# Designing a nanobody against a bacterial four helix bundle protein

The target, a bacterial four helix bundle protein: MGNFKDLKAWQHARKLAILSKGAIACLPESERYALADQWRRAAYSVALNIAEGASRRGIKDFRKYLDIARSSLHEVEAILDLVAALDYFRPEDLAQIHAVRQECARTVYGLLRRLPDGPRQPGR

The starting nanobody, numbered sequentially along its chain: QVQLVESGGGSVQAGGSLRLSCAASGNVSDIQAFGWFRQAPGKEREGVAALNRDDGSTYYADSVKGRFTVSLDNAKNTVYLQMNSLKPEDTALYYCAAAAFFAPRLWSKLRPYGYWGQGTQVTVSA

The two are predicted to dock like this:
């Protein structure tokens, strides 16, 4: 495992966290300790788990943390759909966050595929 | 990790012009939008103009539309507010602001802007 800052997956996750922080600030105060907190935790979890996995010595640990990051990326996707459905944002407001999330997901999958045991089959 | 420094404020007669500048430094690649806000004595801070860095779109309060122009020099990381046909009611402390996330319909709201300058005074005498 090398320097996690060189991983494209981490670079996308960092951008996702920054964009998410900005968007969270636009949520109403009623969501401060509810959806805003959930969103913040999910977005930060992506970056932090990629970094944690990259610092580990074993391939199994790296895979474990990448799977957690992937799960958090799914949670972010659900949150983006929810905040649009709740009329906190128009769909076009979220286009950049969606695109960055997708690139992060693509690069996390690419890392998982390159591990000696390979990624799990599609559909899992 | 973004610093914003305004300049160009001062006193002018009604009908005059001023150009405000806001130099951004630090992690400027994280900025998606710039905004100009103002606060007159006894009033709440209000949005004046904004610029979306990604596509160059600009937004203006109705009270300044046609008189003020926001622009960006990406090479210098400097945003400008050209203020023409100034009126006494434009007298205010003007703030530069920057946001990592930009939603067009929220261009004039304060909370999306995570970075703020210290402000520069504009005084327009009758």
């Amino acid at each position: 495992m090398g320097n996690f800052k060189d991983l494209k997956a981490w670079q996308h996750a960092r951008k996702l966290a920054i964009l998410s922080k900005g968007a969270i600030a636009c949520l109403p105060e009623s969501e401060r300790y509810a959806l805003a907190d959930q969103w913040r935790r999910a977005a930060y979890s992506v970056a932090l788990n990629i970094a944690e996995g990259a610092s580990r010595r074993g391939i199994k640990d790296f895979r474990k943390y990448l799977d957690i990051a992937r799960s958090s990326l799914h949670e972010v996707e659900a949150i983006l759909d929810l905040v649009a459905a709740l009329d906190y944002f128009r769909p076009e407001d979220l286009a950049q966050i969606h695109a960055v999330r997708q690139e992060c997901a693509r690069t996390v999958y690419g890392l998982l595929r390159r591990l000696p045991d390979g990624p799990r089959q599609p559909g899992r | 990790q973004v610093q914003l420094v305004e300049s160009g404020g001062g006193s002018v007669q009604a009908g005059g012009s001023l150009r405000l500048s806001c130099a951004a430094s630090g992690n400027v690649s994280d900025i998606q939008a710039f905004g100009w806000f103002r606060q007159a004595p006894g009033k709440e801070r209000e949005g004046v103009a904004a610029l979306n860095r990604d596509d160059g779109s600009t937004y203006y309060a109705d009270s300044v539309k046609g008189r003020f122009t926001v622009s960006l020099d990406n090479a210098k990381n400097t945003v400008y507010l050209q203020m023409n046909s100034l009126k006494p009611e434009d007298t205010a402390l003007y703030y530069c602001a920057a946001a990592a996330f930009f939603a067009p319909r929220l261009w004039s709201k304060l909370r999306p802007y995570g970075y703020w300058g210290q402000g520069t005074q504009v005084t327009v005498s009758a």

Every structure and every effect on binding here comes from computation, with nothing measured by experiment.

## CDR3 and the target surface around Cys26 and Asp93

We begin with F101I. The binder's Phe101, in CDR3, rests against the target's Gly22, Ala23, Cys26, Phe89, Asp93 and Ile97. For this variant, binding probably deteriorates sharply, so we keep the starting design. The complex cannot be modelled with confidence. Isoleucine is hydrophobic too, but its shorter, branched side chain may be unable to cover the surface that a flat ring does.

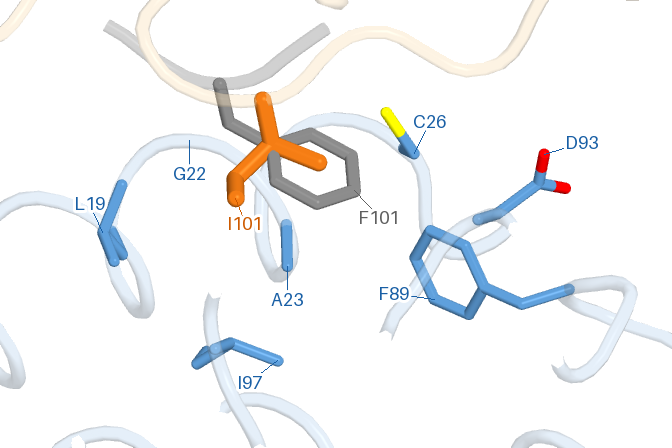
F101I beside target Gly22, Ala23, Cys26, Phe89, Asp93 and Ile97, with the old side chain gray, the new one orange and target residues blue. These views use one predicted model apiece and draw its polar contacts as dashes; a bond that most other predictions lack is treated as absent in the text.

Next comes A103P, where the binder's alanine leans on target Asp93. The predicted outcome is a gain in binding, and this becomes the running best. Proline touches Cys26 as well as Asp93, although binder Phe101 loses Cys26 and Arg111 loses a hydrogen bond to the backbone of target Ala25. The proline ring plausibly adds nonpolar contact while stiffening the loop.

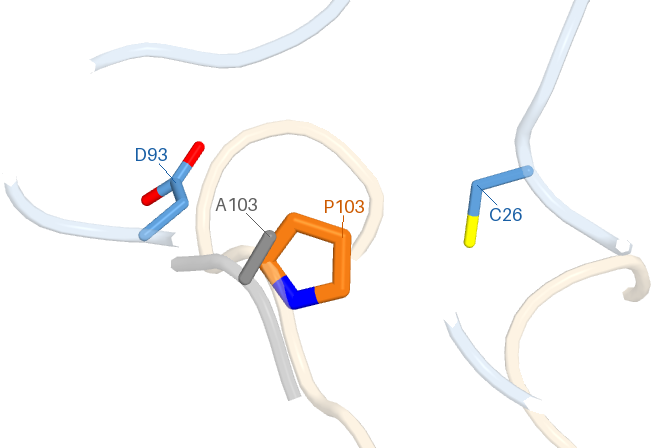
A103P with target Cys26 and Asp93.

One position along, we try P104A, replacing a proline that only grazes target Asp93. The modelled outcome is an improvement, and we carry it forward. The backbone of Ala104 now hydrogen-bonds to Asp93, probably because alanine has the amide hydrogen that proline lacks. Nearby, Pro103 reaches target Phe89, and Arg105 gains a salt bridge with target Asp87.

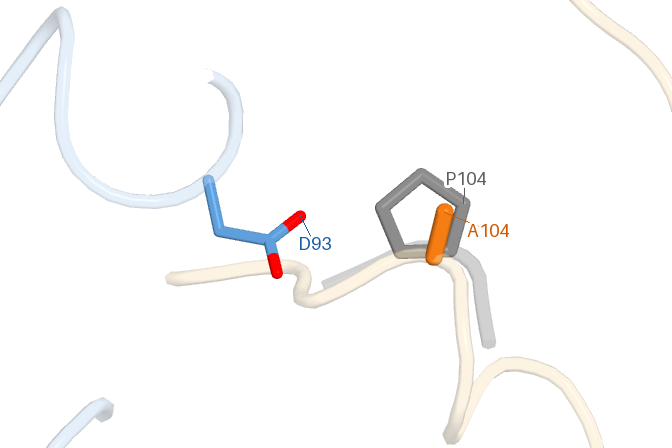
P104A with target Asp93.

Now we pair P103K with P112N. Both binder prolines touch target Cys26, and Pro103 also meets Phe89 and Asp93. Carrying these substitutions, the binder is predicted to bind far worse than the running best, so both are dropped. No reliable arrangement of the complex emerges. Flexible, polar residues may suit this largely nonpolar patch poorly, but we cannot divide the blame between them.

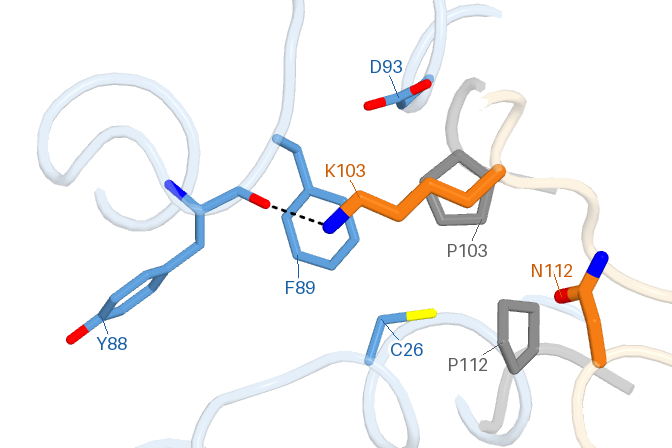
P103K and P112N with target Cys26, Tyr88, Phe89 and Asp93.

The next trial combines N27Y in CDR1 with R105Q in CDR3. Binder Asn27 brushes target Arg14. Arg105 forms a salt bridge and a hydrogen bond with Asp87, the latter to its backbone, and lies against the like-charged Arg90. For this variant, binding probably deteriorates, and we keep neither substitution. Tyr27 settles against Arg14, but Gln105 only skims Tyr88 and Arg90. The Pro103 contact with Phe89 and the Ala104 hydrogen bond also disappear. Losing the charge pair is a plausible cause, though the tyrosine could contribute.

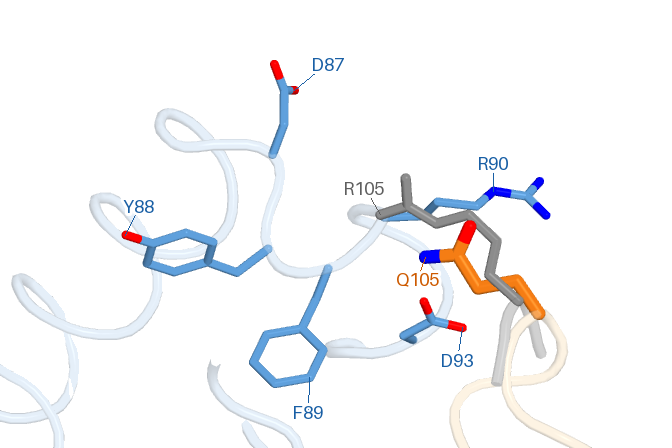
R105Q with target Asp87, Tyr88, Arg90 and Asp93.

We turn to F101P with L106Q. In the running best, Phe101 covers target Gly22, Ala23, Phe89, Asp93, Leu94 and Ile97, while Leu106 sits on Cys26. The predicted outcome is a large loss of binding, and the pair is discarded. The model gives no dependable placement for the binder. Removing the aromatic ring or making position 106 polar could each be responsible.

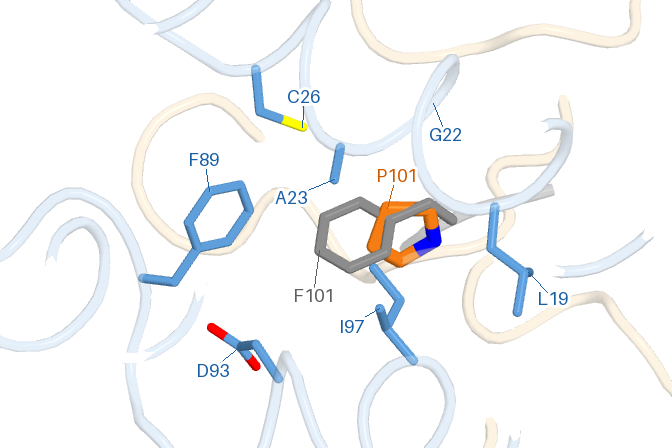
F101P with target Gly22, Ala23, Cys26, Phe89, Asp93 and Ile97.

Then we make F101G alone, taking away the side chain that spans that same patch. The computed outcome is a steep decline, so phenylalanine stays. The binder shifts on the target, and Gly101 makes only faint contact with Ile18 and Gly22. Pro103 leaves Cys26 and Phe89, and binder Asp30 loses its salt bridge with target Arg14. This suggests that the ring helps position the whole nanobody.

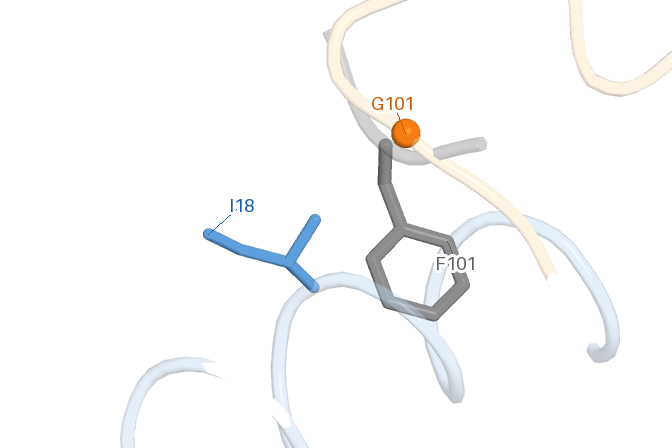
F101G near target Ile18, with the old binder laid onto the new pose.

## Across the CDR loops, from target Lys15 to Asp93

Here we combine S57R and R111K. Binder Ser57, in CDR2, has no consistent contact with the target, and Arg111, in CDR3, now only brushes Ala25, Cys26, Leu27 and Pro28. Carrying both, the binder is expected to bind better than the running best, and it takes that place. Arg57 has no lasting contact either, while Lys111 lies against Cys26 and hydrogen-bonds to the backbone of Leu27. Lysine may simply fit this helix end better, but neither substitution is tested alone.

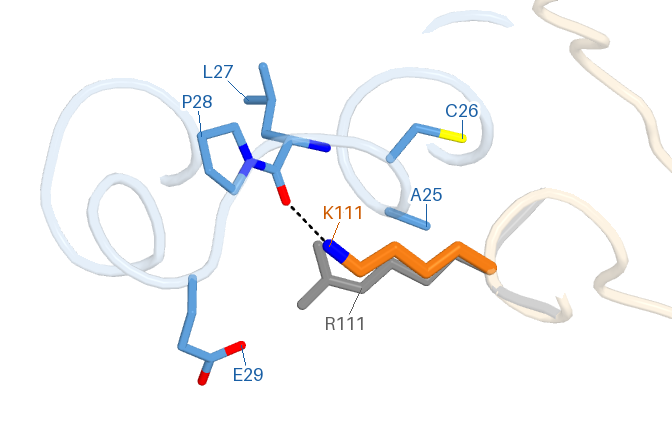
R111K with target Ala25, Cys26, Leu27, Pro28 and Glu29.

Next are S29H and F101Y. The backbone of binder Ser29, in CDR1, hydrogen-bonds to target Lys15, and Phe101 occupies its patch between Gly22 and Ile97. For this variant, binding probably deteriorates greatly, and both are set aside.

His29 makes no stable contact. Tyr101 keeps much of the packing, adds Leu19 and Cys26, and hydrogen-bonds to the backbone of Asp93, but loses Leu94. Pro103 trades Cys26 and Phe89 for Asp93, Arg105 gains a salt bridge with Asp93, and Asp30 loses one with Lys15. The extra hydroxyl may push the loop out of place, though histidine could share the responsibility.

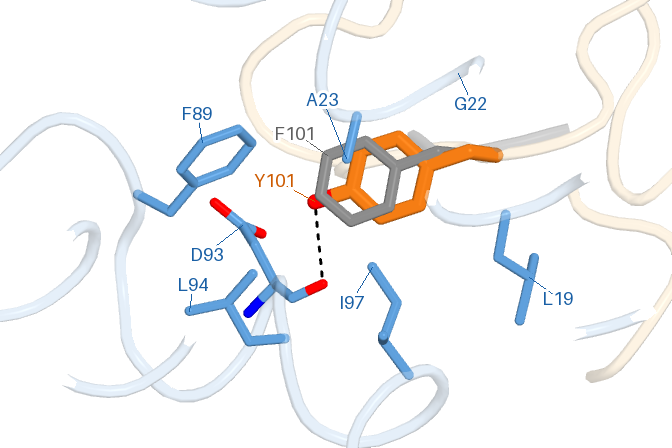
F101Y with target Leu19, Gly22, Ala23, Phe89, Asp93, Leu94 and Ile97.

With R105G, we remove the binder arginine that pairs with target Asp87 and rests on Arg90. The predicted outcome is a loss of binding, so arginine remains. Gly105 scarcely reaches Arg90, and the salt bridge from Asp30 to target Lys15 goes too. As with glutamine, the bridge to Asp87 is missing, which supports the idea that a long, positive side chain is useful here.

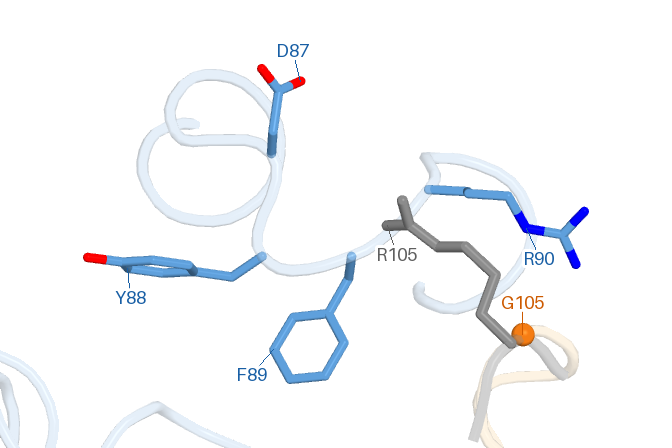
R105G with target Asp87, Tyr88, Phe89 and Arg90.

Now we make P112A, at a binder proline that touches target Cys26. The modelled outcome is no real change in binding, and the running best stands. Ala112 has only slight contact with Cys26, and the links from Lys111 to target Leu27 and from Asp30 to target Lys15 are lost. The contacts do not explain why this costs so little.

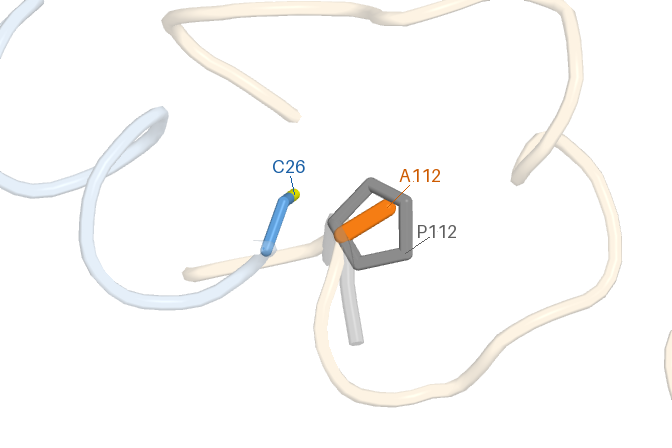
P112A with target Cys26.

Consider A100Y, where the binder's alanine lightly touches target Ile18 and Leu19. Carrying it, the binder is predicted to bind worse than the running best, so alanine stays. Tyr100 packs against Ile18, but Ser29 loses its backbone hydrogen bond to target Lys15. The bulky ring may disturb the neighbouring CDR1 more than its packing repays.

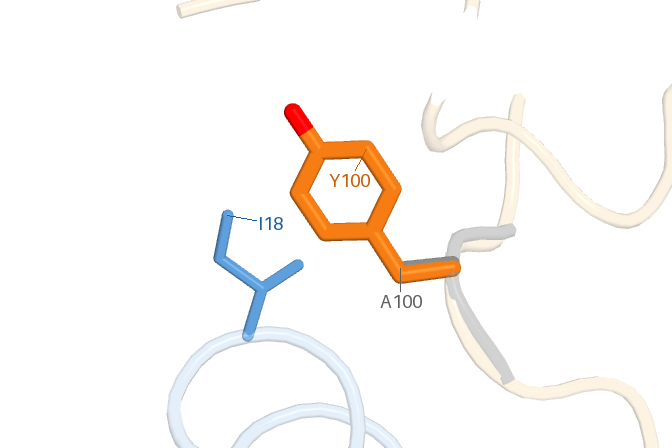
A100Y with target Ile18.

We move to L106F, at the binder leucine resting on target Cys26. For this variant, binding probably deteriorates, and we retain leucine. Phe106 leaves Cys26 and only grazes Tyr88. Arg105 gains a hydrogen bond to the Tyr88 backbone, while Asp30 loses its bridge to Lys15. The ring seems to be the wrong shape for the space beside the cysteine.

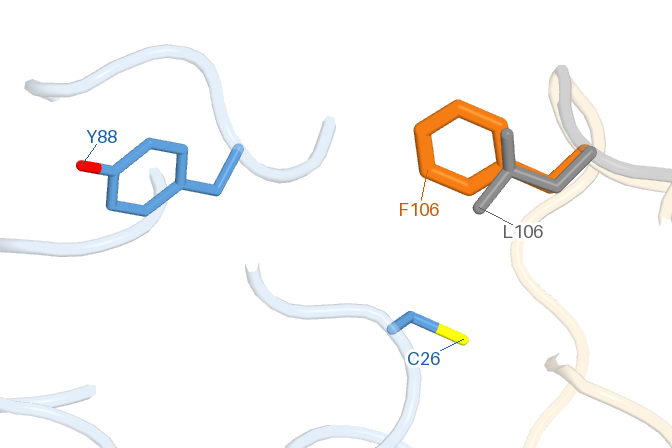
L106F with target Cys26 and Tyr88.

## CDR1, CDR2 and target Gln96

This trial pairs Q32N with D54N. Binder Gln32, in CDR1, hydrogen-bonds to target Gln96, which Asp54, in CDR2, only just reaches. The predicted outcome is a gain in binding, giving us a new running best. Both asparagines hydrogen-bond to Gln96, although Ser29 and Asp30 lose their links to target Lys15. Amides can both donate and accept hydrogen bonds, which probably suits a glutamine partner, but the credit belongs to the pair.

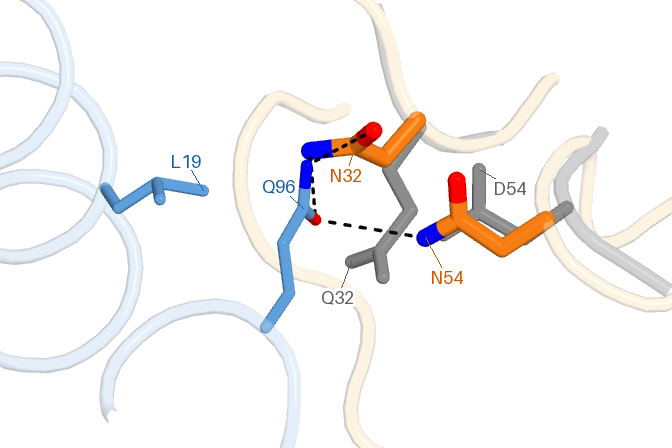
Q32N and D54N with target Leu19 and Gln96.

## CDR3 beside target Cys26

We now try P103A, restoring the original alanine where the binder's proline touches target Cys26 and Phe89. The computed outcome is a decline in binding, so proline is kept. Ala103 rests on Asp93 instead, and Phe101 regains Cys26. This mirrors the earlier A103P result and again suggests that proline's packing or rigidity matters here.

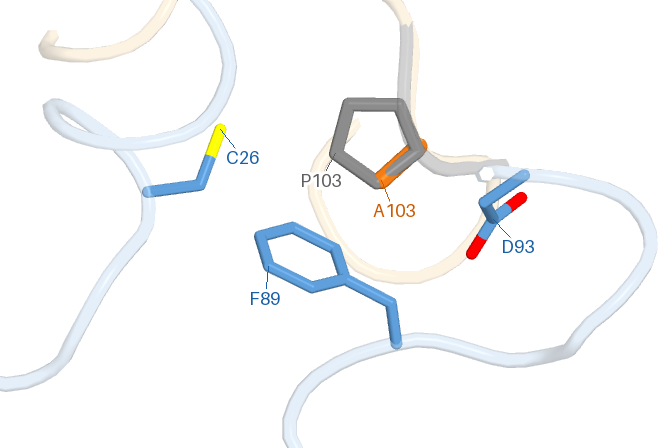
P103A with target Cys26, Phe89 and Asp93.

With L106A, we shorten the binder leucine that lies on target Cys26. Carrying it, the binder is expected to bind far worse than the running best, and it is dropped. Ala106 hardly reaches Cys26. Phe101 loses target Leu94, Asp30 loses Ile18, Lys111 loses its hydrogen bond to Leu27, and Arg57 comes near the like-charged target Arg90. Leucine apparently supports the wider interface, filling a space that alanine leaves open and phenylalanine fits poorly.

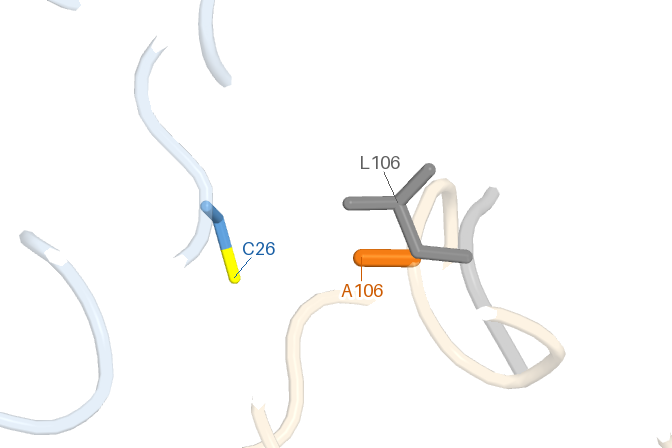
L106A with target Cys26.

## What this target wants from a binder

The best design overall carries Q32N, D54N, S57R, A103P, P104A and R111K. Its interface is modelled with confidence, and it is predicted to bind far better than the starting nanobody.

Its sequence: QVQLVESGGGSVQAGGSLRLSCAASGNVSDINAFGWFRQAPGKEREGVAALNRNDGRTYYADSVKGRFTVSLDNAKNTVYLQMNSLKPEDTALYYCAAAAFFPARLWSKLKPYGYWGQGTQVTVSA

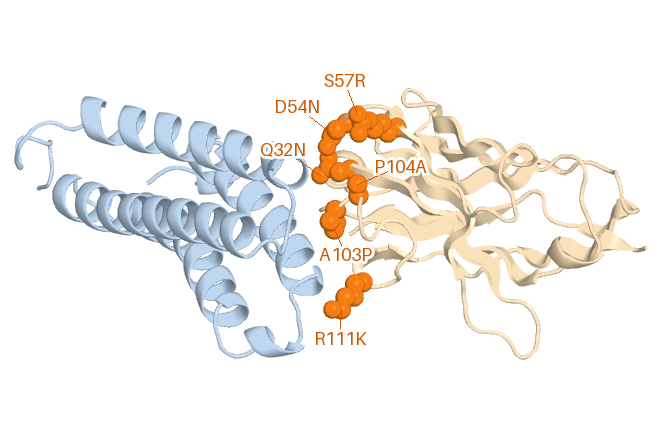
The whole final complex, with the target pale blue, the binder pale orange and side chains that differ from the start as orange spheres.

The predictions favor a nonpolar core supplied by CDR3. Binder Phe101 covers the patch around target Gly22, Ala23, Phe89, Leu94 and Ile97, and every variant that replaces it fares far worse. Target Cys26 is best met by proline at binder position 103 and leucine at 106, while position 112 tolerates alanine.

Around that core, the predictions favor well-placed polar groups: a free backbone amide at binder position 104 for target Asp93, and arginine at 105 for Asp87. Lysine at 111 reaches the Leu27 backbone, and asparagines at 32 and 54 meet Gln96, though these come from paired substitutions. Binder Asp30 also pairs with target Arg14.

The models argue against shrinking binder positions 101 or 106, putting aromatic bulk at 100 or 106, returning proline to 104, or removing the arginine at 105. A new contact helps, in these predictions, mainly when the core stays seated around it.